# Fitting a nanobody to a polar, helical surface

How do you grip a surface where nonpolar side chains lie scattered among acids and amides? Covering the nonpolar patches is favorable, but each polar group buried along the way loses its water and needs a new partner. That is the problem posed by this helical site on a TPR (tetratricopeptide repeat) domain-containing protein from Nitrosomonadales.

The target sequence: MDSEQFYVSAWFAQGVAFDNVEQYADAVEAYRRALRIKPDYIDAWYNLGVCYSNLKKYGLAVLSYEEAVRLDPDRASAWFNLGVAYYYLDKRDKVREIYQVLRKLDLAMAEEFSKAVFTEFRINPSAHFSSPPDI

The starting nanobody: QLQLVESGGGLVQPGGSLRLSCAASGFTIKYYDMAWVRQPHGKGLEYIATIYDSGGSTYYSDSVKGRFTISRDNAKNTLYLQMNSLKPEDTAMYYCARLLFRGAGGEEYKGQGTQVTVSS

Structure prediction before any mutation:
Amino acid sequence: MDSEQFYVSAWFAQGVAFDNVEQYADAVEAYRRALRIKPDYIDAWYNLGVCYSNLKKYGLAVLSYEEAVRLDPDRASAWFNLGVAYYYLDKRDKVREIYQVLRKLDLAMAEEFSKAVFTEFRINPSAHFSSPPDI
Amino acid sequence: QLQLVESGGGLVQPGGSLRLSCAASGFTIKYYDMAWVRQPHGKGLEYIATIYDSGGSTYYSDSVKGRFTISRDNAKNTLYLQMNSLKPEDTAMYYCARLLFRGAGGEEYKGQGTQVTVSS
């Protein structure tokens, strides 16, 4: 293992350690350090997105997951979490688009996604808010 | 319907080897993070090995690192755990698990398990 790969592995492992004890802000910093050295590190982009989602920083989560799916378009979990982040940002056209991506990858995952985002889009009692899209 | 069926457990002497299998149906294994989880009798669950949905990256707990190898055969929709240099403390019920969504409350799905017993 050369020195650069050693530092990437060390920062990633530190991120996982913080992630496992729900210290998400510290995990973010560790994953970002790994990504500064290795910007094509799919697992670091994905885990960074999960940390931002748990911090409710959904805009940053979207950017992180989009990088993960750009690097690996078959990473179904990254598509799923991207869609959930878009759901929290109220980006309904994106949620529908990602649902179709998931259907092409795995029908069971698309069904789980639908439960997570379309069931939770209930009527907003303070506004005339339409139901989530029915796909 | 979703099913995970573990097999390959049994009685083995210390230092021996076993290969566990987990046959999946109702979903495409390659698109999920998959894990092996074990539970010694009367104790809590331990996540011992994970393979990420891209198929390349793995994680092992310190208790099994270097002795166990997680892998999958996407054509057979099957997850494996190769267990070498088995010790009495590896005695446990072993489950495979489908991980869907880390950290945000996604549902894990676990099979019925297969017993591994390591004794002389």

All structures and outcomes here are predictions from a structural model, plausible but untested by experiment. Residues are numbered sequentially along each chain, rather than by an antibody scheme. Each step alters the running best, which is initially the starting nanobody.

## Around the binding loops

The first step is A104R, in the binder's framework just past CDR3. Carrying it, the binder is predicted to bind less well than the running best. The original alanine has no lasting contact with the target, and the arginine variant cannot be placed reliably, so the contacts do not explain the loss. Alanine stays.

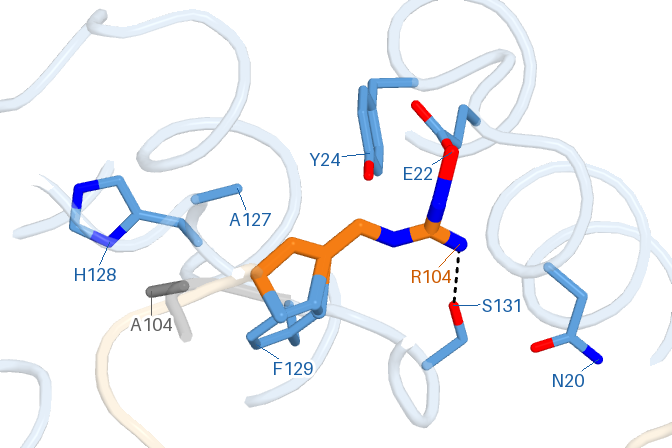
A104R near target N20, E22 and Y24, with the old side chain in gray, the new one in orange and target residues in blue. Here and below, any dashes link polar atoms that lie close in one sampled model; only those that persist from model to model count as bonds in the text.

Following Y31D, in CDR1, predicted affinity decreases. The binder's tyrosine rests against target A76, L105 and D106, whereas the aspartate variant has no dependable bound position. Trading a broad ring for a negative charge beside the target's acidic D106 probably costs packing and adds repulsion. The change is dropped.

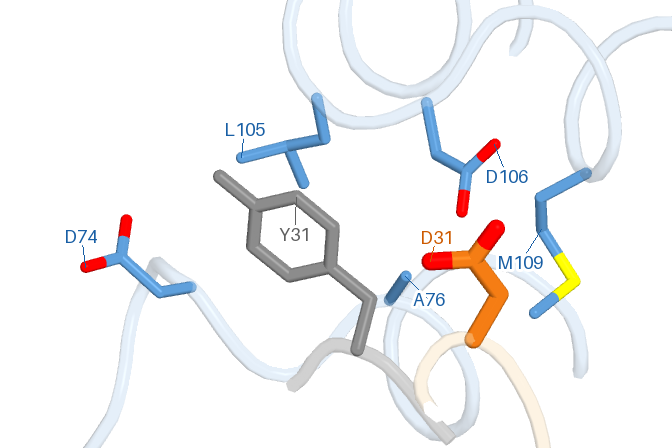
Y31D with target A76, L105 and D106.

The likely effect of Y52Q and D53W, made together in CDR2, is that binding gets weaker. Binder Y52 only grazes target D43 and R75, but binder D53 forms a salt bridge with R75 and hydrogen bonds to target S77 and the backbone of A76. How the variant docks is uncertain. Losing the aspartate's polar network is a plausible cause, though the two changes cannot be separated, and neither is kept.

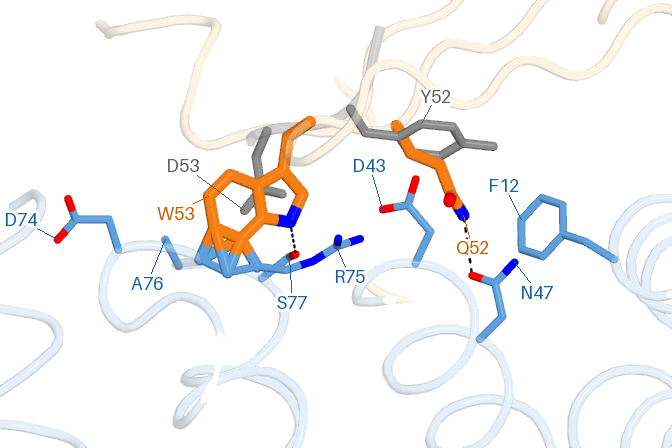
Y52Q and D53W with target D43, R75, A76 and S77.

With D33W, in CDR1, modelled binding goes down. The binder's aspartate lies just within reach of target Y46, R75 and S77, and the tryptophan version finds no convincing fit. The indole may be too bulky here, and it removes a negative charge near the target's arginine. D33 remains.

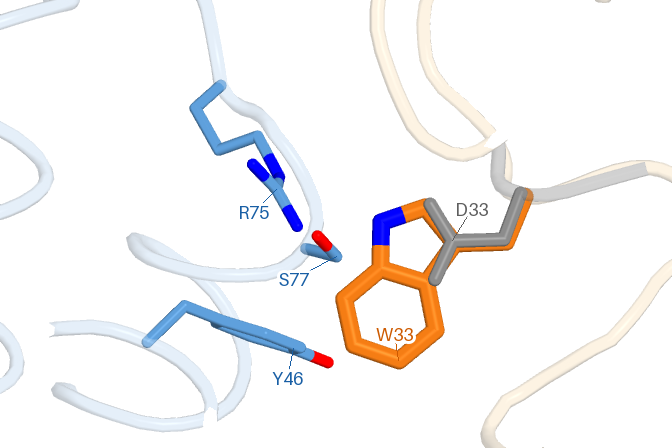
D33W laid onto the earlier design's pose, with target Y46, R75 and S77.

## CDR3 and the stretch beyond it

Carrying G106Y, in the framework after CDR3, the binder is predicted to bind better than the running best. Glycine makes no persistent contact, while the tyrosine lies against target A116. A ring covering a small nonpolar side chain probably adds useful buried surface. This design becomes the running best.

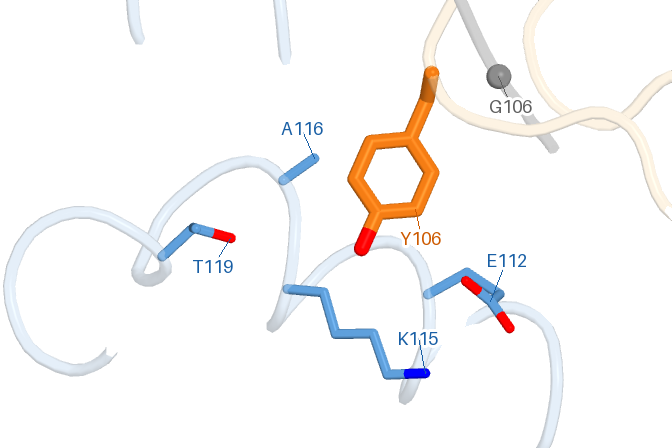
G106Y with target E112, K115, A116 and T119.

Following F101Y, in CDR3, computed affinity decreases sharply. In the running best, the binder's phenylalanine sits against target N81 and V84. With tyrosine, no trustworthy arrangement emerges, so the contacts cannot say why an added hydroxyl costs so much. The running best is unchanged.

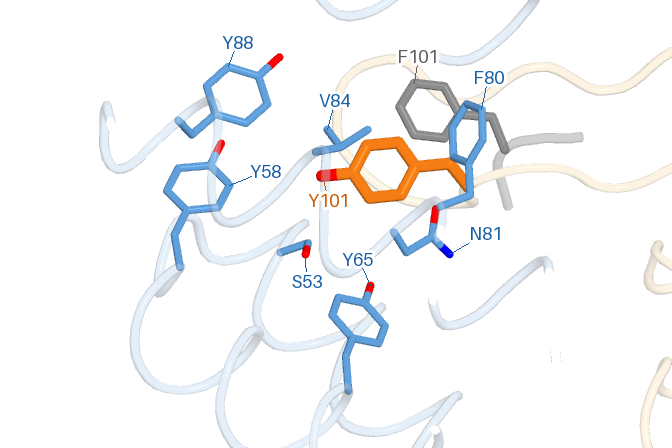
F101Y with target F80, N81, V84 and Y88.

The likely effect of F101Y combined with A104P is that binding gets much stronger. Binder Y101 packs against target F80 and V84, where phenylalanine meets N81 and V84, and binder P104 reaches target N54, where alanine has no steady partner.

Only the proline distinguishes this variant from the previous one, so it makes the difference when tyrosine is present. Proline restricts the backbone, and it may hold this stretch in a shape that seats the ring well. Both changes join G106Y in the running best.

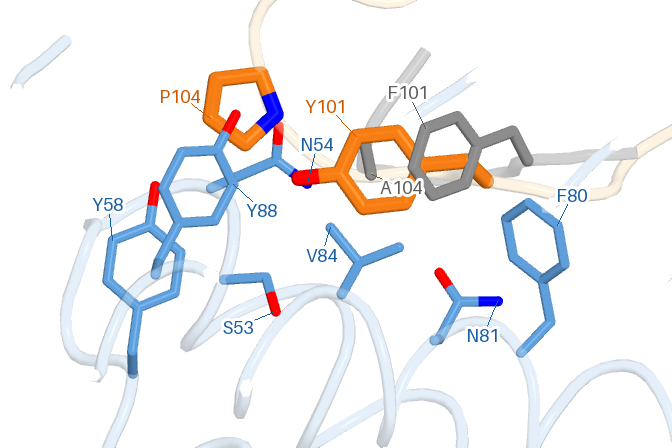
F101Y and A104P with target N54, F80, N81 and V84.

## The aromatic rings of CDR1 and CDR2

With Y52S, predicted binding goes down steeply. In the current running best, this CDR2 tyrosine is well engaged, packing against target F12, D43 and N47 and hydrogen bonding to N47. The serine variant has no well-defined place on the target. Serine keeps a hydroxyl but presumably lacks the reach and the ring that suit this mixed patch, so Y52 stays.

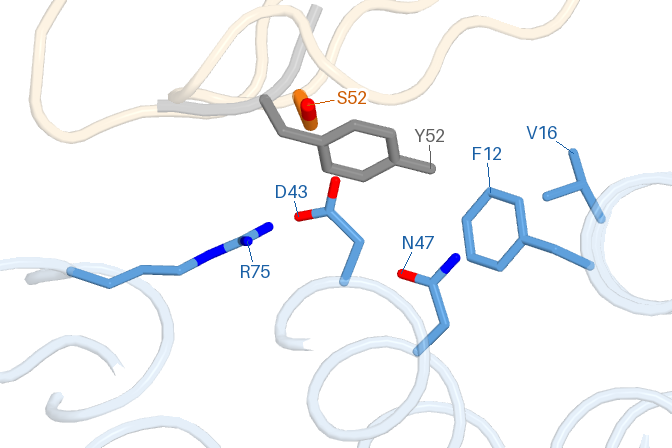
Y52S with target F12, D43 and N47.

Carrying Y31F and Y32F, which strip the hydroxyls from neighboring CDR1 tyrosines, the binder is expected to bind far less well. Binder Y31 leans on target A76 and D106, but F31 only brushes D74, A76 and S77. Position 32 keeps its contact with target M109.

The binder also shifts, gaining a hydrogen bond from its S54 to target D43 and packing from its L100 onto target S77. These gains apparently do not compensate. Either change could be responsible, and both are discarded.

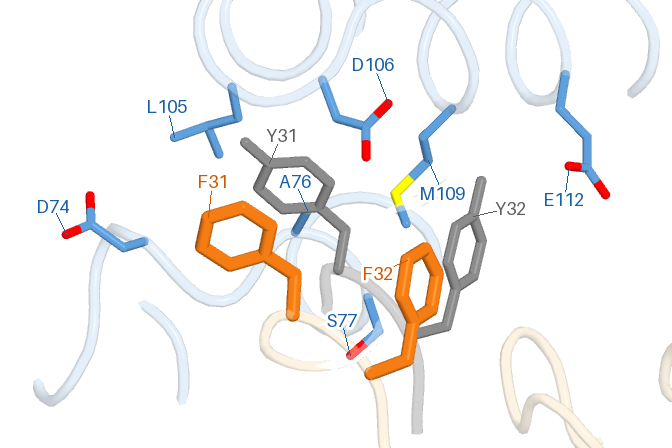
Y31F and Y32F with target A76, D106 and M109.

## Beside the target's acids

Following R98Y, in CDR3, predicted affinity decreases greatly. The binder's arginine forms a salt bridge with target E112, while the tyrosine finds no stable partner and the binder moves on the target. A neutral ring cannot replace that charge pairing, which may help set the binder's orientation. R98 is retained.

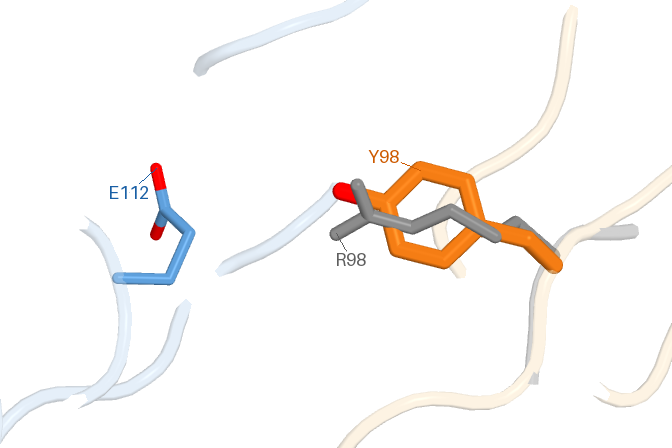
R98Y with target E112.

The likely effect of Y31N in CDR1 together with Y52D in CDR2 is that binding gets weaker. Binder N31 gives up target A76 but still packs against D106, and it hydrogen bonds to D106 and the backbone of L105. Binder D52 loses the tyrosine's packing and hydrogen bond and puts a negative charge close to target D43.

As the binder repositions, its D53 and R102 lose their salt bridges to target R75 and D19, and its Y59 leaves target A13. Repulsion at position 52 is a reasonable suspect, though this step does not isolate it. Neither change is carried forward.

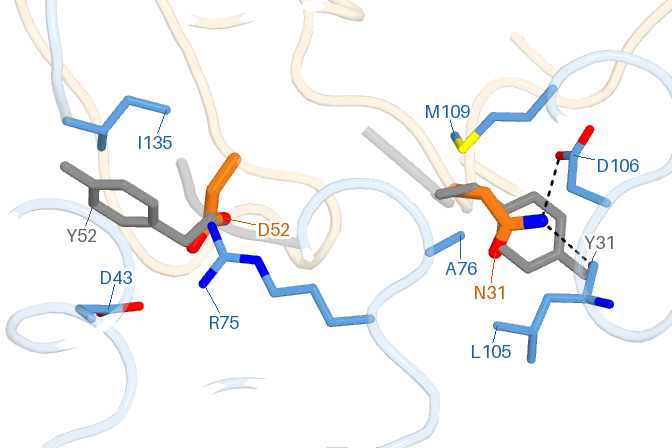
Y31N and Y52D with target D43, R75, L105 and D106.

## The nonpolar patch and the target's loops

With L100F, in CDR3, modelled binding goes down a long way. The binder's leucine nestles among target F80, M109 and E112, and its backbone hydrogen bonds to target N81. The phenylalanine variant cannot be positioned with confidence. Both side chains are hydrophobic, so the trouble is probably shape, with a wide, flat ring fitting poorly where a branched chain sits. Leucine stays.

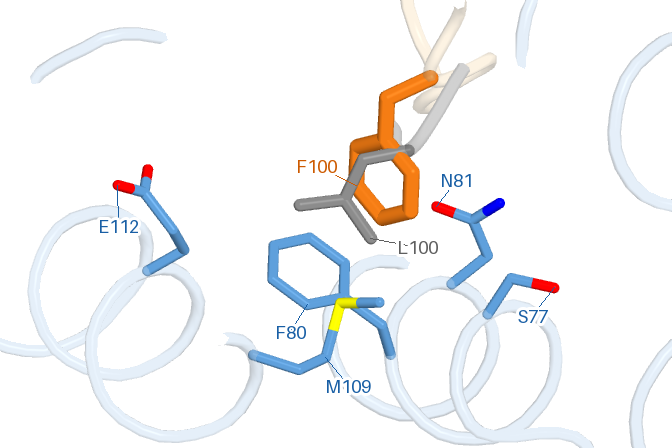
L100F with target F80, N81, M109 and E112.

Carrying S54D, in CDR2, the binder is predicted to bind much more weakly than the running best. Its serine hydrogen bonds to target R75, while the aspartate variant's placement is unresolved. An acid might seem a natural partner for arginine, but target D43 and D72 are also nearby and may repel it. The change is set aside.

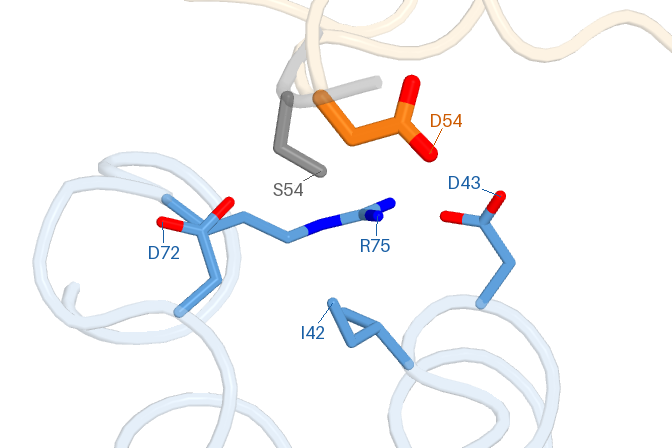
S54D laid onto the earlier design's pose, with target I42, D43, D72 and R75.

Following Y101F, which restores the original CDR3 residue while keeping P104, computed affinity decreases. The tyrosine's packing against target F80 and V84 gives way to a glancing contact with N81, although binder S54 gains a hydrogen bond to target D43. Tyrosine is thus favored with proline at binder position 104 and disfavored with alanine there, which suggests that the two positions work together. Y101 is kept.

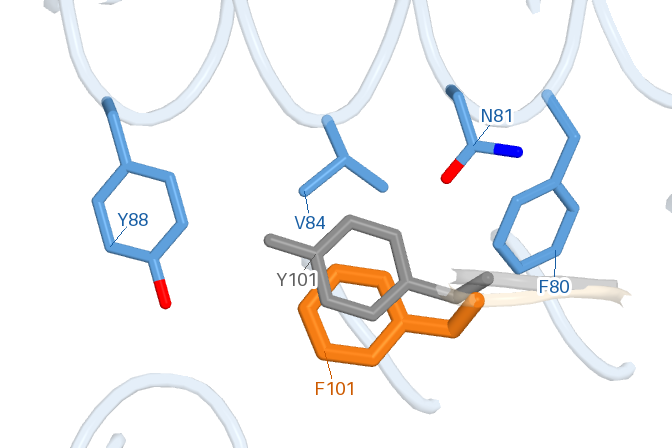
Y101F with target F80, N81, V84 and Y88.

The likely effect of Y31L, in CDR1, is that binding gets stronger. Leucine keeps the tyrosine's packing against target D106 and lets go of A76, while binder L100 gains contact with target S77. A smaller nonpolar side chain may let the binder settle more comfortably. The S77 contact alone is not a sufficient explanation, since it also appears with Y31F and Y32F. Y31L enters the running best.

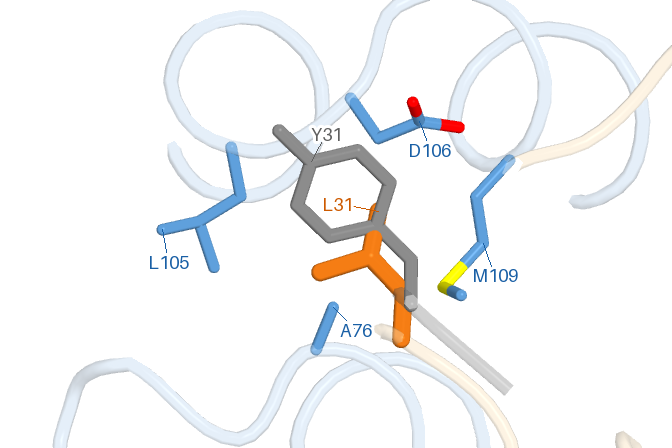
Y31L with target A76, L105, D106 and M109.

## The whole interface

The best design overall carries Y31L, F101Y, A104P and G106Y. It is predicted to bind far better than the starting nanobody, with moderate confidence in the modelled interface.

Its sequence: QLQLVESGGGLVQPGGSLRLSCAASGFTIKLYDMAWVRQPHGKGLEYIATIYDSGGSTYYSDSVKGRFTISRDNAKNTLYLQMNSLKPEDTAMYYCARLLYRGPGYEEYKGQGTQVTVSS

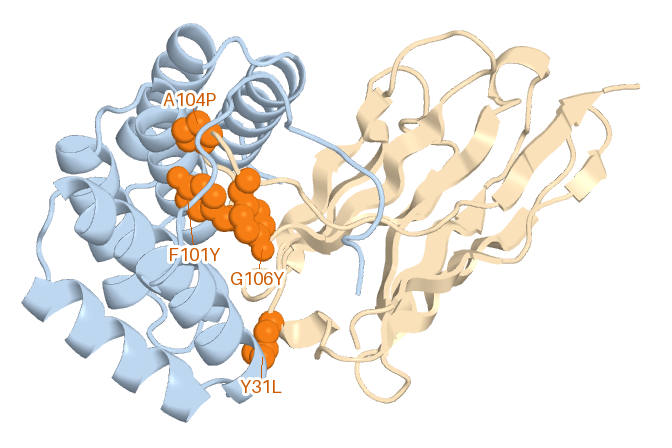
The final complex, with the target in pale blue, the binder in pale orange and the side chains that differ from the start as orange spheres.

The predictions favor a binder that covers the target's nonpolar patch around F80, V84 and M109 with well-fitted side chains: leucine at 100, and tyrosine at 101 provided that proline is at 104. They also favor leucine at binder position 31, next to Y32 on target M109. Tyrosine suits binder position 52, offering both a ring and a hydrogen bond to the target's F12 and N47 patch. It also does better than glycine at 106, where in the final model it hydrogen bonds to target E112.

Around that packing, the predictions favor matched charges. Binder R98 pairs with target E112, binder D33 and D53 pair with target R75, and binder R102, which no step alters, pairs with target D19. A small, neutral serine suits binder position 54, which ends up hydrogen bonded to target D72.

The models argue against acids at binder positions 31, 54 and probably 52, all near target aspartates. They also disfavor shrinking Y52, putting arginine at 104, and placing aromatic rings at 33, 98, 100 and possibly 53, where this target appears to prefer a complementary charge or a closer fit.